Mutations in a minibinder against Psychrobacillus immunity protein 63

The surface that this binder covered on immunity protein 63 from Psychrobacillus was made mostly of loops, bordered by helices and a little strand. It mixed charged and small polar side chains with a tyrosine and a methionine. The 65-residue binder lay across it mainly with its second helix. Every structure and outcome described here was computed by prediction, and none was measured in a laboratory.

Target sequence: MKITNEEVTSKQHGLKAESNNEILNSLVKETITLNGQLGQIFKNRIDELKPVIEVLRKNNYYFKYPDNECEGMSTRGPIIDYNNNHYFVYSIDEDSVYKVNNFNTDSSEKIHFSNFIKQWDFEKAMNGLNYVLELQERFAEIHKKNQIDMRALIDKYS

Starting binder sequence: MKRRKATPEERQEAKERLLRAKRIFLSVYREVKSKGLDDASSQTALGISLRNKEEALDDYKRAKQ

Backbone model:
């Protein structure tokens, strides 16, 4: 039986493709594992910040993302991502992410956290989460300024 | 026990509550933004109206299921 040069080349490409696929599958599996570790780091940080998040929520303070370009607001929890069309809100109670349309905030989709992290920006999410500490300071500053004004009025009219 | 489907009347009531909460939130939001308000009273009103809108939205979505 005579094997043509074209058949030999085609078989060589096929064998190389199968070998490369095994390597690719191993890389994909490791990427999934590492991404799960990032998800756990995020969840651990949620647990550390939970008292702050709960205080903000109990007092009807709203969450924002630190970038002024993100106009999203929510009382559900911290904003952890945004783009031109949506902003993303983490809900502690549901372990889920609300994908909210920037132009119609009634239009939202609830995404389980495990699905959200499959294609997420981890650093952007951590920045939004850590911003809750600055939000607490911001609302405290607002109340401090108001109390100064109130004390001045009390002095003026007493 | 499985959740009972909302009646058409219950769905309409939930929709009306959402529309009212939405109108209130938008009114507060526009005033705060246009006047650059950052005082405690304005920020509290913004947070409360936003919470009420989000809760009304959740209630309406449940009534539609």
């Amino acid at each position: 039986m005579k094997i043509t040069n074209e058949e030999v080349t085609s078989k060589q490409h096929g064998l190389k493709a199968e070998s490369n696929n095994e390597i690719l599958n191993s890389l994909v599996k490791e990427t999934i594992t590492l991404n799960g570790q990032l998800g756990q780091i995020f969840k651990n940080r949620i647990d550390e910040l939970k008292p702050v998040i709960e205080v903000l929520r109990k007092n009807n303070y709203y969450f924002k993302y630190p970038d002024n370009e993100c106009e999203g607001m929510s009382t559900r929890g911290p904003i952890i991502d945004y783009n031109n069309n949506h902003y993303f809100v983490y809900s502690i109670d549901e372990d889920s992410v609300y994908k909210v349309n920037n132009f119609n905030t009634d239009s939202s989709e609830k995404i389980h956290f495990s699905n959200f992290i499959k294609q997420w920006d981890f650093e952007k999410a951590m920045n939004g989460l850590n911003y809750v500490l600055e939000l607490q300071e911001r609302f405290a500053e607002i109340h401090k300024k108001n109390q100064i004004d109130m004390r001045a009025l009390i002095d003026k009219y007493s | 026990m499985k959740r009972r489907k909302a009646t058409p009347e219950e769905r309409q009531e939930a929709k009306e509550r959402l529309l009212r909460a939405k109108r209130i939130f938008l009114s507060v939001y526009r005033e705060v933004k246009s006047k650059g308000l950052d005082d405690a009273s304005s920020q509290t009103a913004l947070g409360i109206s936003l919470r009420n809108k989000e809760e009304a939205l959740d209630d309406y979505k449940r009534a539609k299921q």

Each mutant was made from the running best, initially the starting design, and compared with it. All mutations were in the binder.

Should the binder carry Ala40→Lys, Leu50→Ser and Arg51→Glu, its affinity was predicted to fall steeply. On the second helix, Ala40 had touched target Asn146, Leu50 had covered target Met73, Ser74 and Thr75, and Arg51 had hydrogen-bonded to target Asn60 and the backbone of target Arg57. The mutant could not be placed reliably. Lost nonpolar bulk and a reversed charge were both plausible causes.

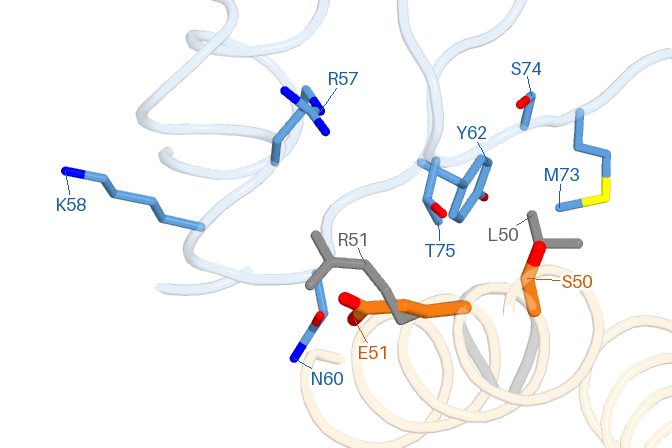
Arg51→Glu and Leu50→Ser overlaid on the earlier pose near target Arg57, Asn60 and Met73 to Thr75, with old side chains gray, new ones orange and target residues blue. Only one of the repeated predictions is pictured each time, with dashes for its possible hydrogen bonds; the text counts only contacts that most of the models share.

For Asp38→Glu, Arg51→Asp and Glu54→Ile, the computed call was much weakened binding. Asp38, in a loop, had only grazed target Ile142, but Glu54, on the second helix, had hydrogen-bonded to target Ser74 and Thr75 and lain against target Arg76. No dependable binding mode emerged, perhaps because isoleucine's side chain cannot make those bonds and aspartate cannot replace arginine as a donor.

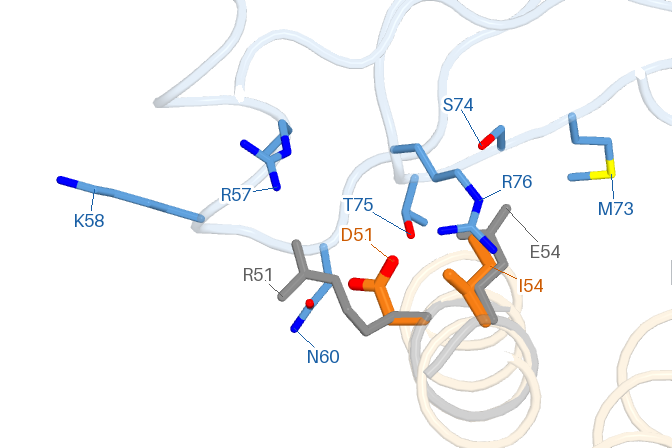
Arg51→Asp and Glu54→Ile overlaid on the earlier pose, with target Arg57, Asn60 and Ser74 to Arg76.

The mutant with Gln43→Leu, Arg51→Lys and Asp58→Glu was predicted to be a far weaker binder than the running best. Along the second helix, Gln43 had hydrogen-bonded to target Tyr62, and Asp58 had formed a salt bridge with target Arg76. The placement became uncertain although every charge was conserved, suggesting that side-chain shape and hydrogen bonding mattered too.

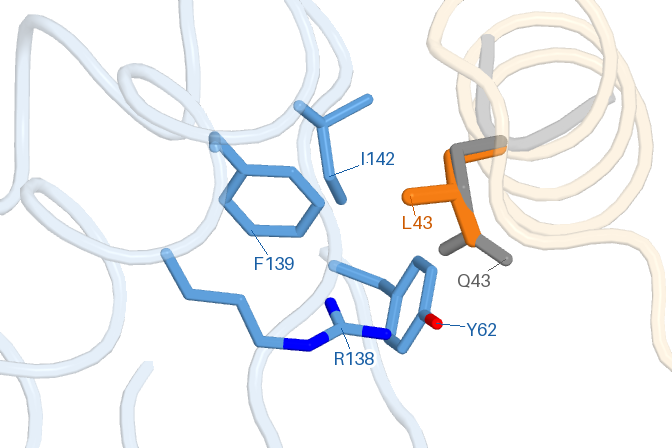
Gln43→Leu overlaid on the earlier pose, with target Tyr62, Phe139 and Ile142.

The predicted effect of Tyr29→Arg was stronger binding. On the first helix, tyrosine had rested against target Met73, which arginine only brushed. However, binder Lys33, a turn away, gained a salt bridge with target Glu71. Extra positive charge may have suited this acidic edge of the site. The mutation was carried forward.

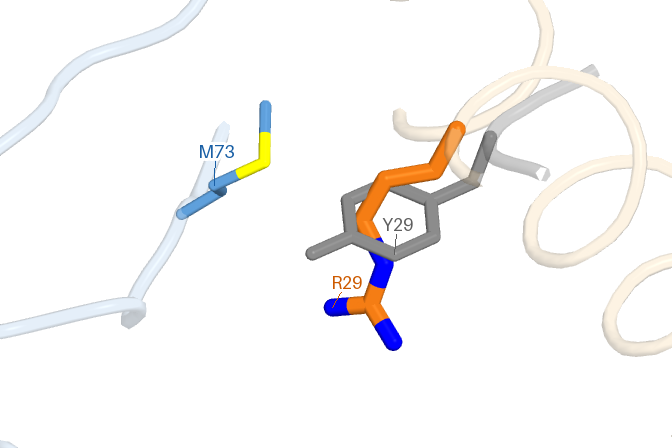
Tyr29→Arg beside target Met73.

A mutant with Ala40→Ile, Leu50→Val and Glu54→Asp was built from the new running best, and it was the weaker binder in the prediction. Ile40 added contact with target Ile142, and Val50 still met target Met73 to Thr75. The shorter Asp54 kept its bonds to target Thr75 but no longer reached Ser74 or Arg76. Binder Lys53 also lost its bonds to target Thr105 and Asp106. New contacts from the first helix apparently did not compensate.

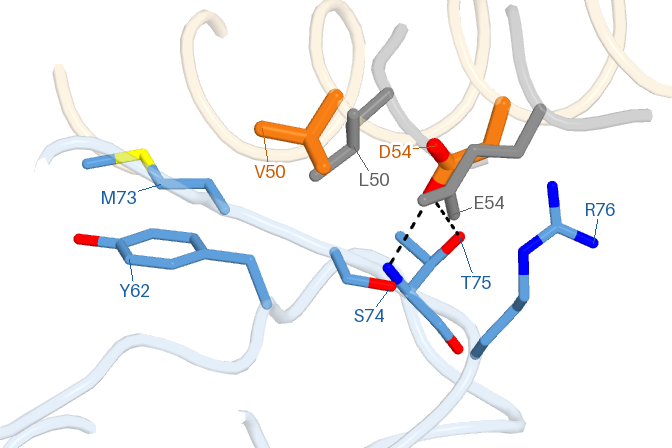
Leu50→Val and Glu54→Asp, with target Tyr62 and Met73 to Arg76.

Following Leu18→Asn, Gln43→Tyr and Lys61→Tyr, the modelled complex showed impaired binding. Asn18, on the first helix, largely withdrew from target Asp106. Tyr43 lay against target Tyr62, Phe139 and Ile142 but lacked glutamine's hydrogen bond. Late in the second helix, Lys61 had bonded to target Ser108, whereas tyrosine found no lasting partner. The added aromatic contact seemed a poor exchange for these losses.

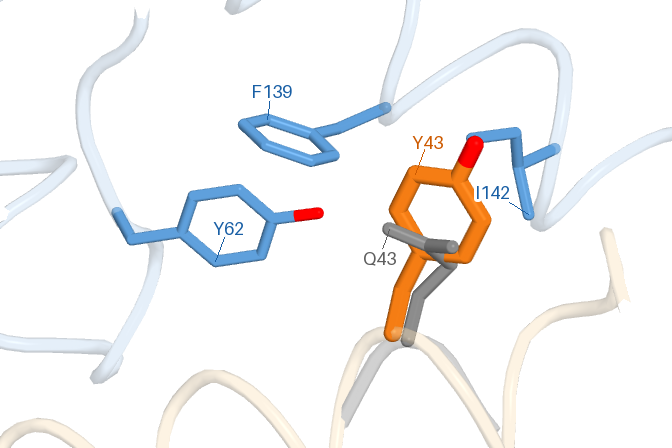
Gln43→Tyr among target Tyr62, Phe139 and Ile142.

Should the binder carry Lys53→Tyr, its affinity was expected to rise. This second-helix lysine had hydrogen-bonded to target Thr105 and formed a salt bridge with target Asp106. Tyrosine gave up the bridge but hydrogen-bonded to both residues, including the Asp106 backbone, and leaned against Thr105. A rigid ring with a polar tip probably fitted this loop better than a flexible charged chain. The mutation joined Arg29 in the running best.

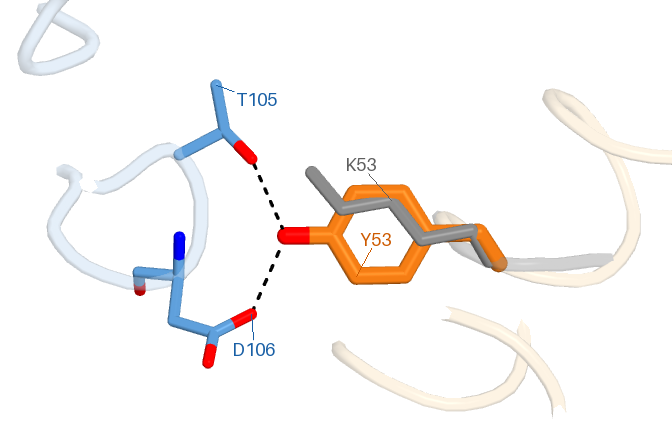
Lys53→Tyr with target Thr105 and Asp106.

Lys33→Glu, Leu50→Gln and Glu54→Gln together drew a prediction of greatly weakened binding, and the mutant had no trustworthy position on the target. Glu33 put an acid where lysine had paired with target Glu71, Gln50 made a nonpolar contact polar, and Gln54 removed the negative charge beside target Arg76. Any of these could have contributed.

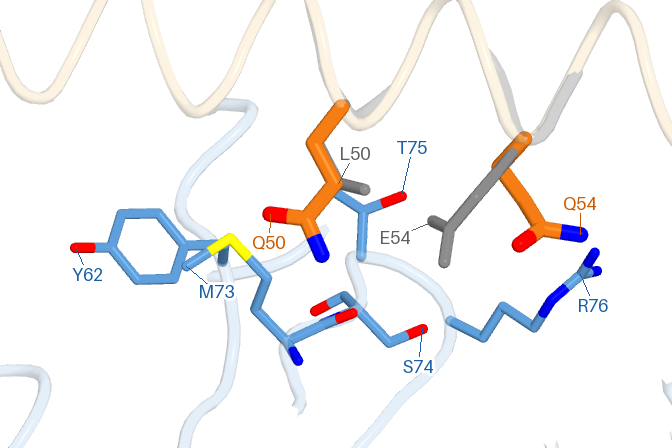
Glu54→Gln and Leu50→Gln overlaid on the earlier pose, with target Tyr62 and Met73 to Arg76.

The Ala40→Leu mutant was computed to be a much weaker binder than the running best. Leucine kept alanine's contacts with target His143 and Asn146 and added Ile142. Elsewhere, binder Phe25 came away from target Met73 and binder Gln43 lay less closely against target Tyr62, while binder Tyr53 and Glu54 gained contact. These small shifts did not explain so large a drop.

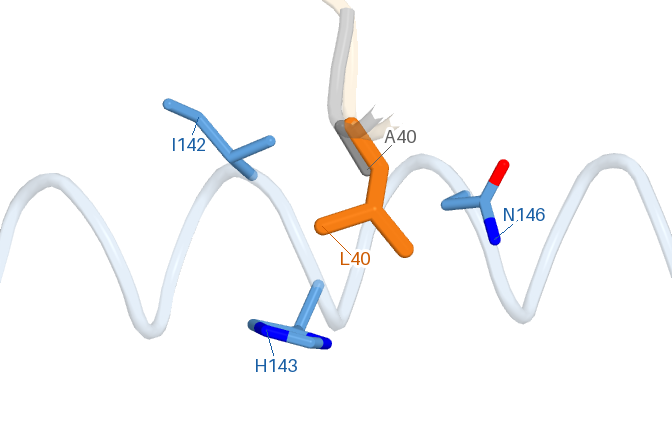
Ala40→Leu with target Ile142, His143 and Asn146.

The expected effect of Glu54→Arg was far weaker binding. Glutamate had accepted hydrogen bonds from target Ser74 and Thr75, next to target Arg76. Arginine offered donors instead and brought like charges together, which probably explained why this mutation alone left the binder without a credible placement.

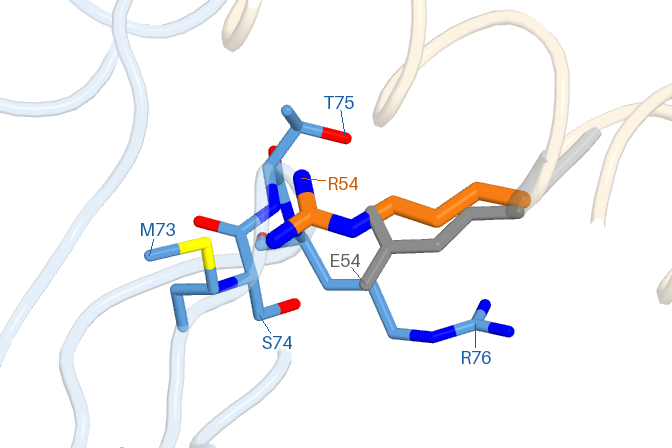
Glu54→Arg overlaid on the earlier pose, with target Met73 to Arg76.

Built from the running best, the mutant with Lys22→Thr, Leu50→Ser and Glu54→Tyr was by far the weaker binder in the prediction. Lys22, on the first helix, had formed a salt bridge with target Asp106, which threonine could not do. Ser50 offered little nonpolar surface, and Tyr54 put a bulky ring in glutamate's polar niche. The arrangement of the complex was left unresolved.

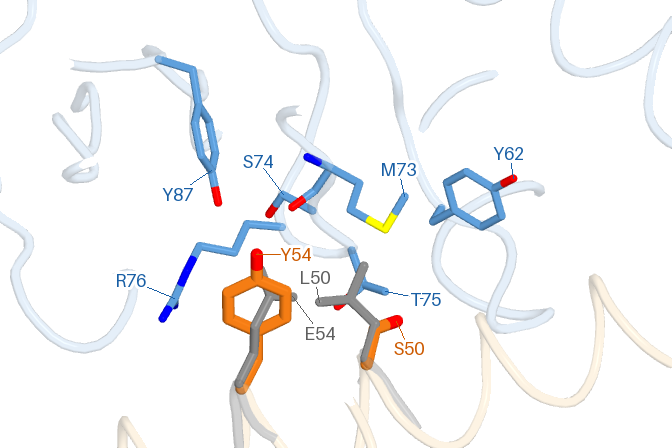
Glu54→Tyr and Leu50→Ser overlaid on the earlier pose, with target Tyr62, Met73 to Arg76 and Tyr87.

Following Thr44→Leu, the modelled complex showed essentially unchanged binding. Threonine, on the second helix, had skimmed target His143, and leucine skimmed target Asn59 and Asn60 instead. Neither appeared to contribute much, and Thr44 stayed.

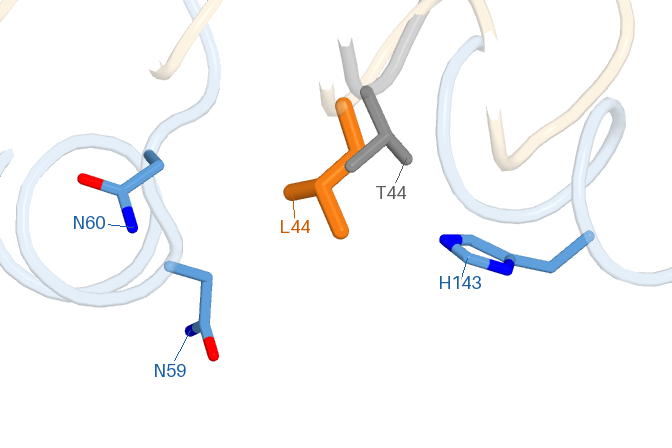
Thr44→Leu near target Asn59, Asn60 and His143.

Should the binder carry Gln43→Val, Leu46→Met and Glu54→Ser, its affinity was predicted to drop sharply. Valine could not hydrogen-bond to target Tyr62, methionine replaced a second-helix leucine nestled against target Tyr62 and Met73, and serine was probably too short to reproduce glutamate's bonds. No convincing complex was obtained.

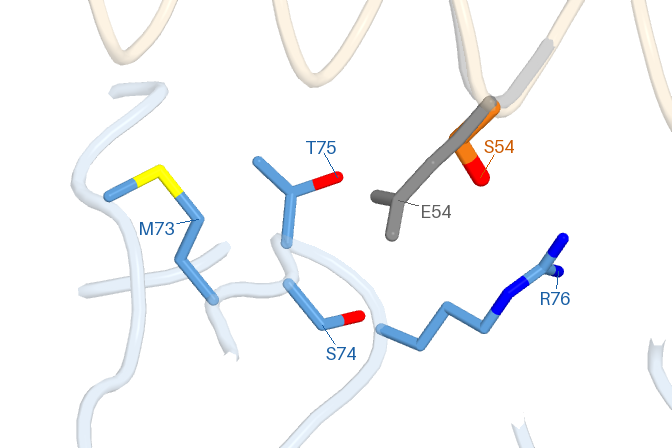
Glu54→Ser overlaid on the earlier pose, with target Met73 to Arg76.

For Leu46→Ile, the computed call was binding about level with the running best. Isoleucine kept the contact with target Tyr62 but lost Met73, and binder Gln43 and Tyr53 sat less snugly. The position seemed to tolerate a differently branched nonpolar side chain, but Leu46 was retained.

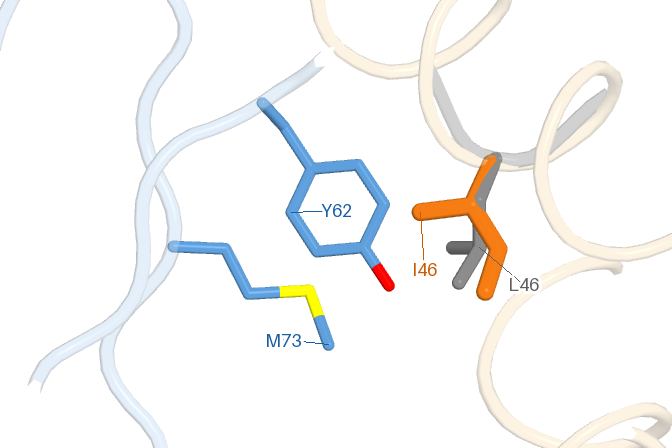
Leu46→Ile with target Tyr62 and Met73.

The Asp58→Leu mutant was expected to be a weaker binder than the running best. The salt bridge with target Arg76 disappeared, and leucine made no persistent contact in its place. Binder Glu54 also stopped lying against Arg76, suggesting that Asp58 had helped hold that arginine in position.

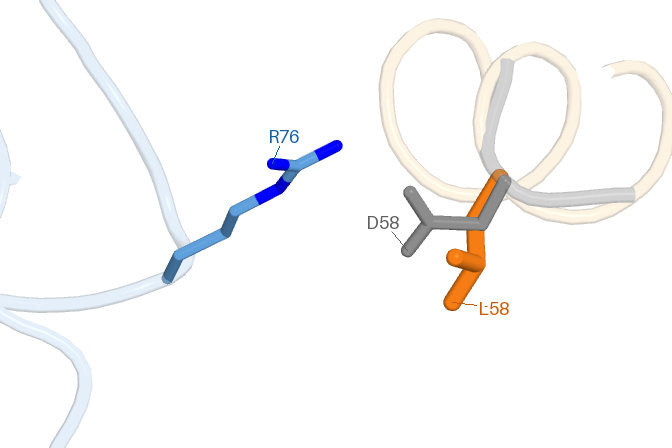
Asp58→Leu near target Arg76.

The predicted effect of Arg51→His, Leu57→Met and Asp58→Gln was much weaker binding. Histidine lacked arginine's reach toward target Asn60 and the backbone of target Arg57. Methionine replaced a leucine that had touched target Asp106, and glutamine had no charge to pair with target Arg76. The mutant could not be positioned with confidence, and the separate effects remained unknown.

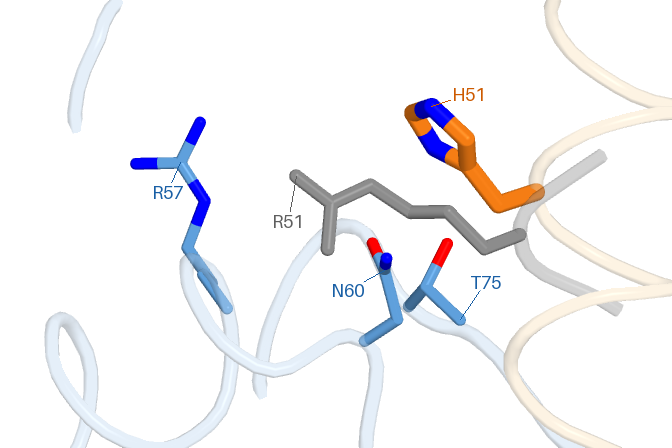
Arg51→His with target Arg57, Asn60 and Thr75.

Thr44→Leu, Ile48→Leu and Ser49→Ala were built into the second helix of the running best, giving what was modelled as the weaker binder. Leu44 now met target Tyr61 and His143, while Leu48 kept only a trace of isoleucine's contact with target Asn60. Position 49 had no regular partner before or after. Since Thr44→Leu alone had been neutral, the looser fit at 48 was a reasonable, unproven suspect.

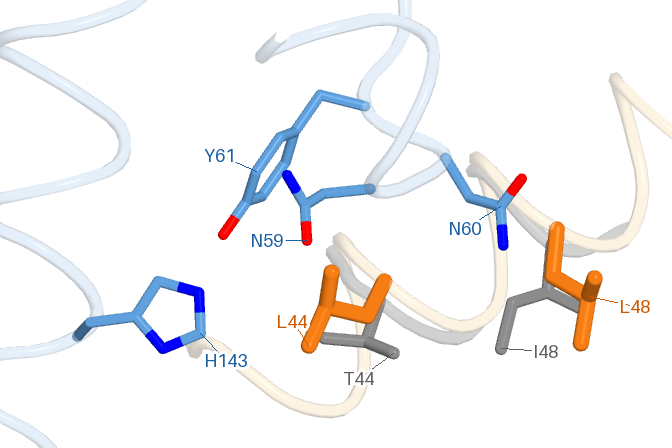
Thr44→Leu and Ile48→Leu, with target Asn59 to Tyr61 and His143.

Following Leu18→Lys, Ala40→Leu and Ser41→Pro, the modelled complex showed improved binding. Lys18 turned a glancing contact with target Asp106 into a salt bridge. Leu40 again met target Ile142, His143 and Asn146, and Pro41 grazed Asn146, where serine had made no stable contact. Ala40→Leu alone had fared badly, so its companions evidently mattered. The new bridge may have helped, as may a proline stiffening the start of the second helix, but neither was tested alone. All three mutations were kept.

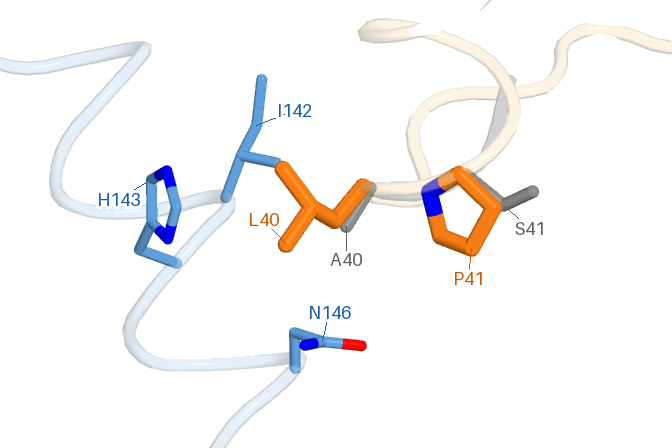
Ala40→Leu and Ser41→Pro, with target Ile142, His143 and Asn146.

That mutant was the best design overall. It carried Leu18→Lys, Tyr29→Arg, Ala40→Leu, Ser41→Pro and Lys53→Tyr, had a confidently modelled interface, and was predicted to bind far better than the starting design.

Final binder sequence: MKRRKATPEERQEAKERKLRAKRIFLSVRREVKSKGLDDLPSQTALGISLRNYEEALDDYKRAKQ

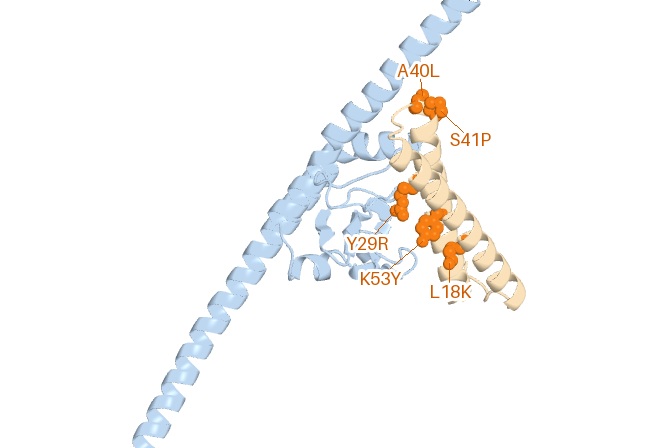
The whole final complex, with the target pale blue, the binder pale orange and side chains that differ from the start as orange spheres.

At the centre of the site, the predictions favored binder Glu54 bonded to target Ser74 and Thr75, with it and binder Asp58 pairing with target Arg76. They also favored binder Leu50 over target Met73 to Thr75, and binder Arg51 reaching target Asn60 and the Arg57 backbone. Every mutant altered at 50, 51 or 54 lost ground, although only 54 was changed alone. Nearby, target Tyr62 appeared to suit a hydrogen-bonding glutamine at binder position 43 and leucine or isoleucine at 46.

Around the edges, the predictions favored binder Tyr53 against target Thr105 and Asp106, with binder Lys18 and Lys22 beside Asp106, binder Lys61 at target Ser108, and binder Arg29 and Lys33 on the side of target Met73 and Glu71. They argued against a positive or shortened side chain at binder position 54, loss of the acid at 58, polar replacements at 50, and extra bulk at 40 on its own, since leucine there was favored only alongside Lys18 and Pro41.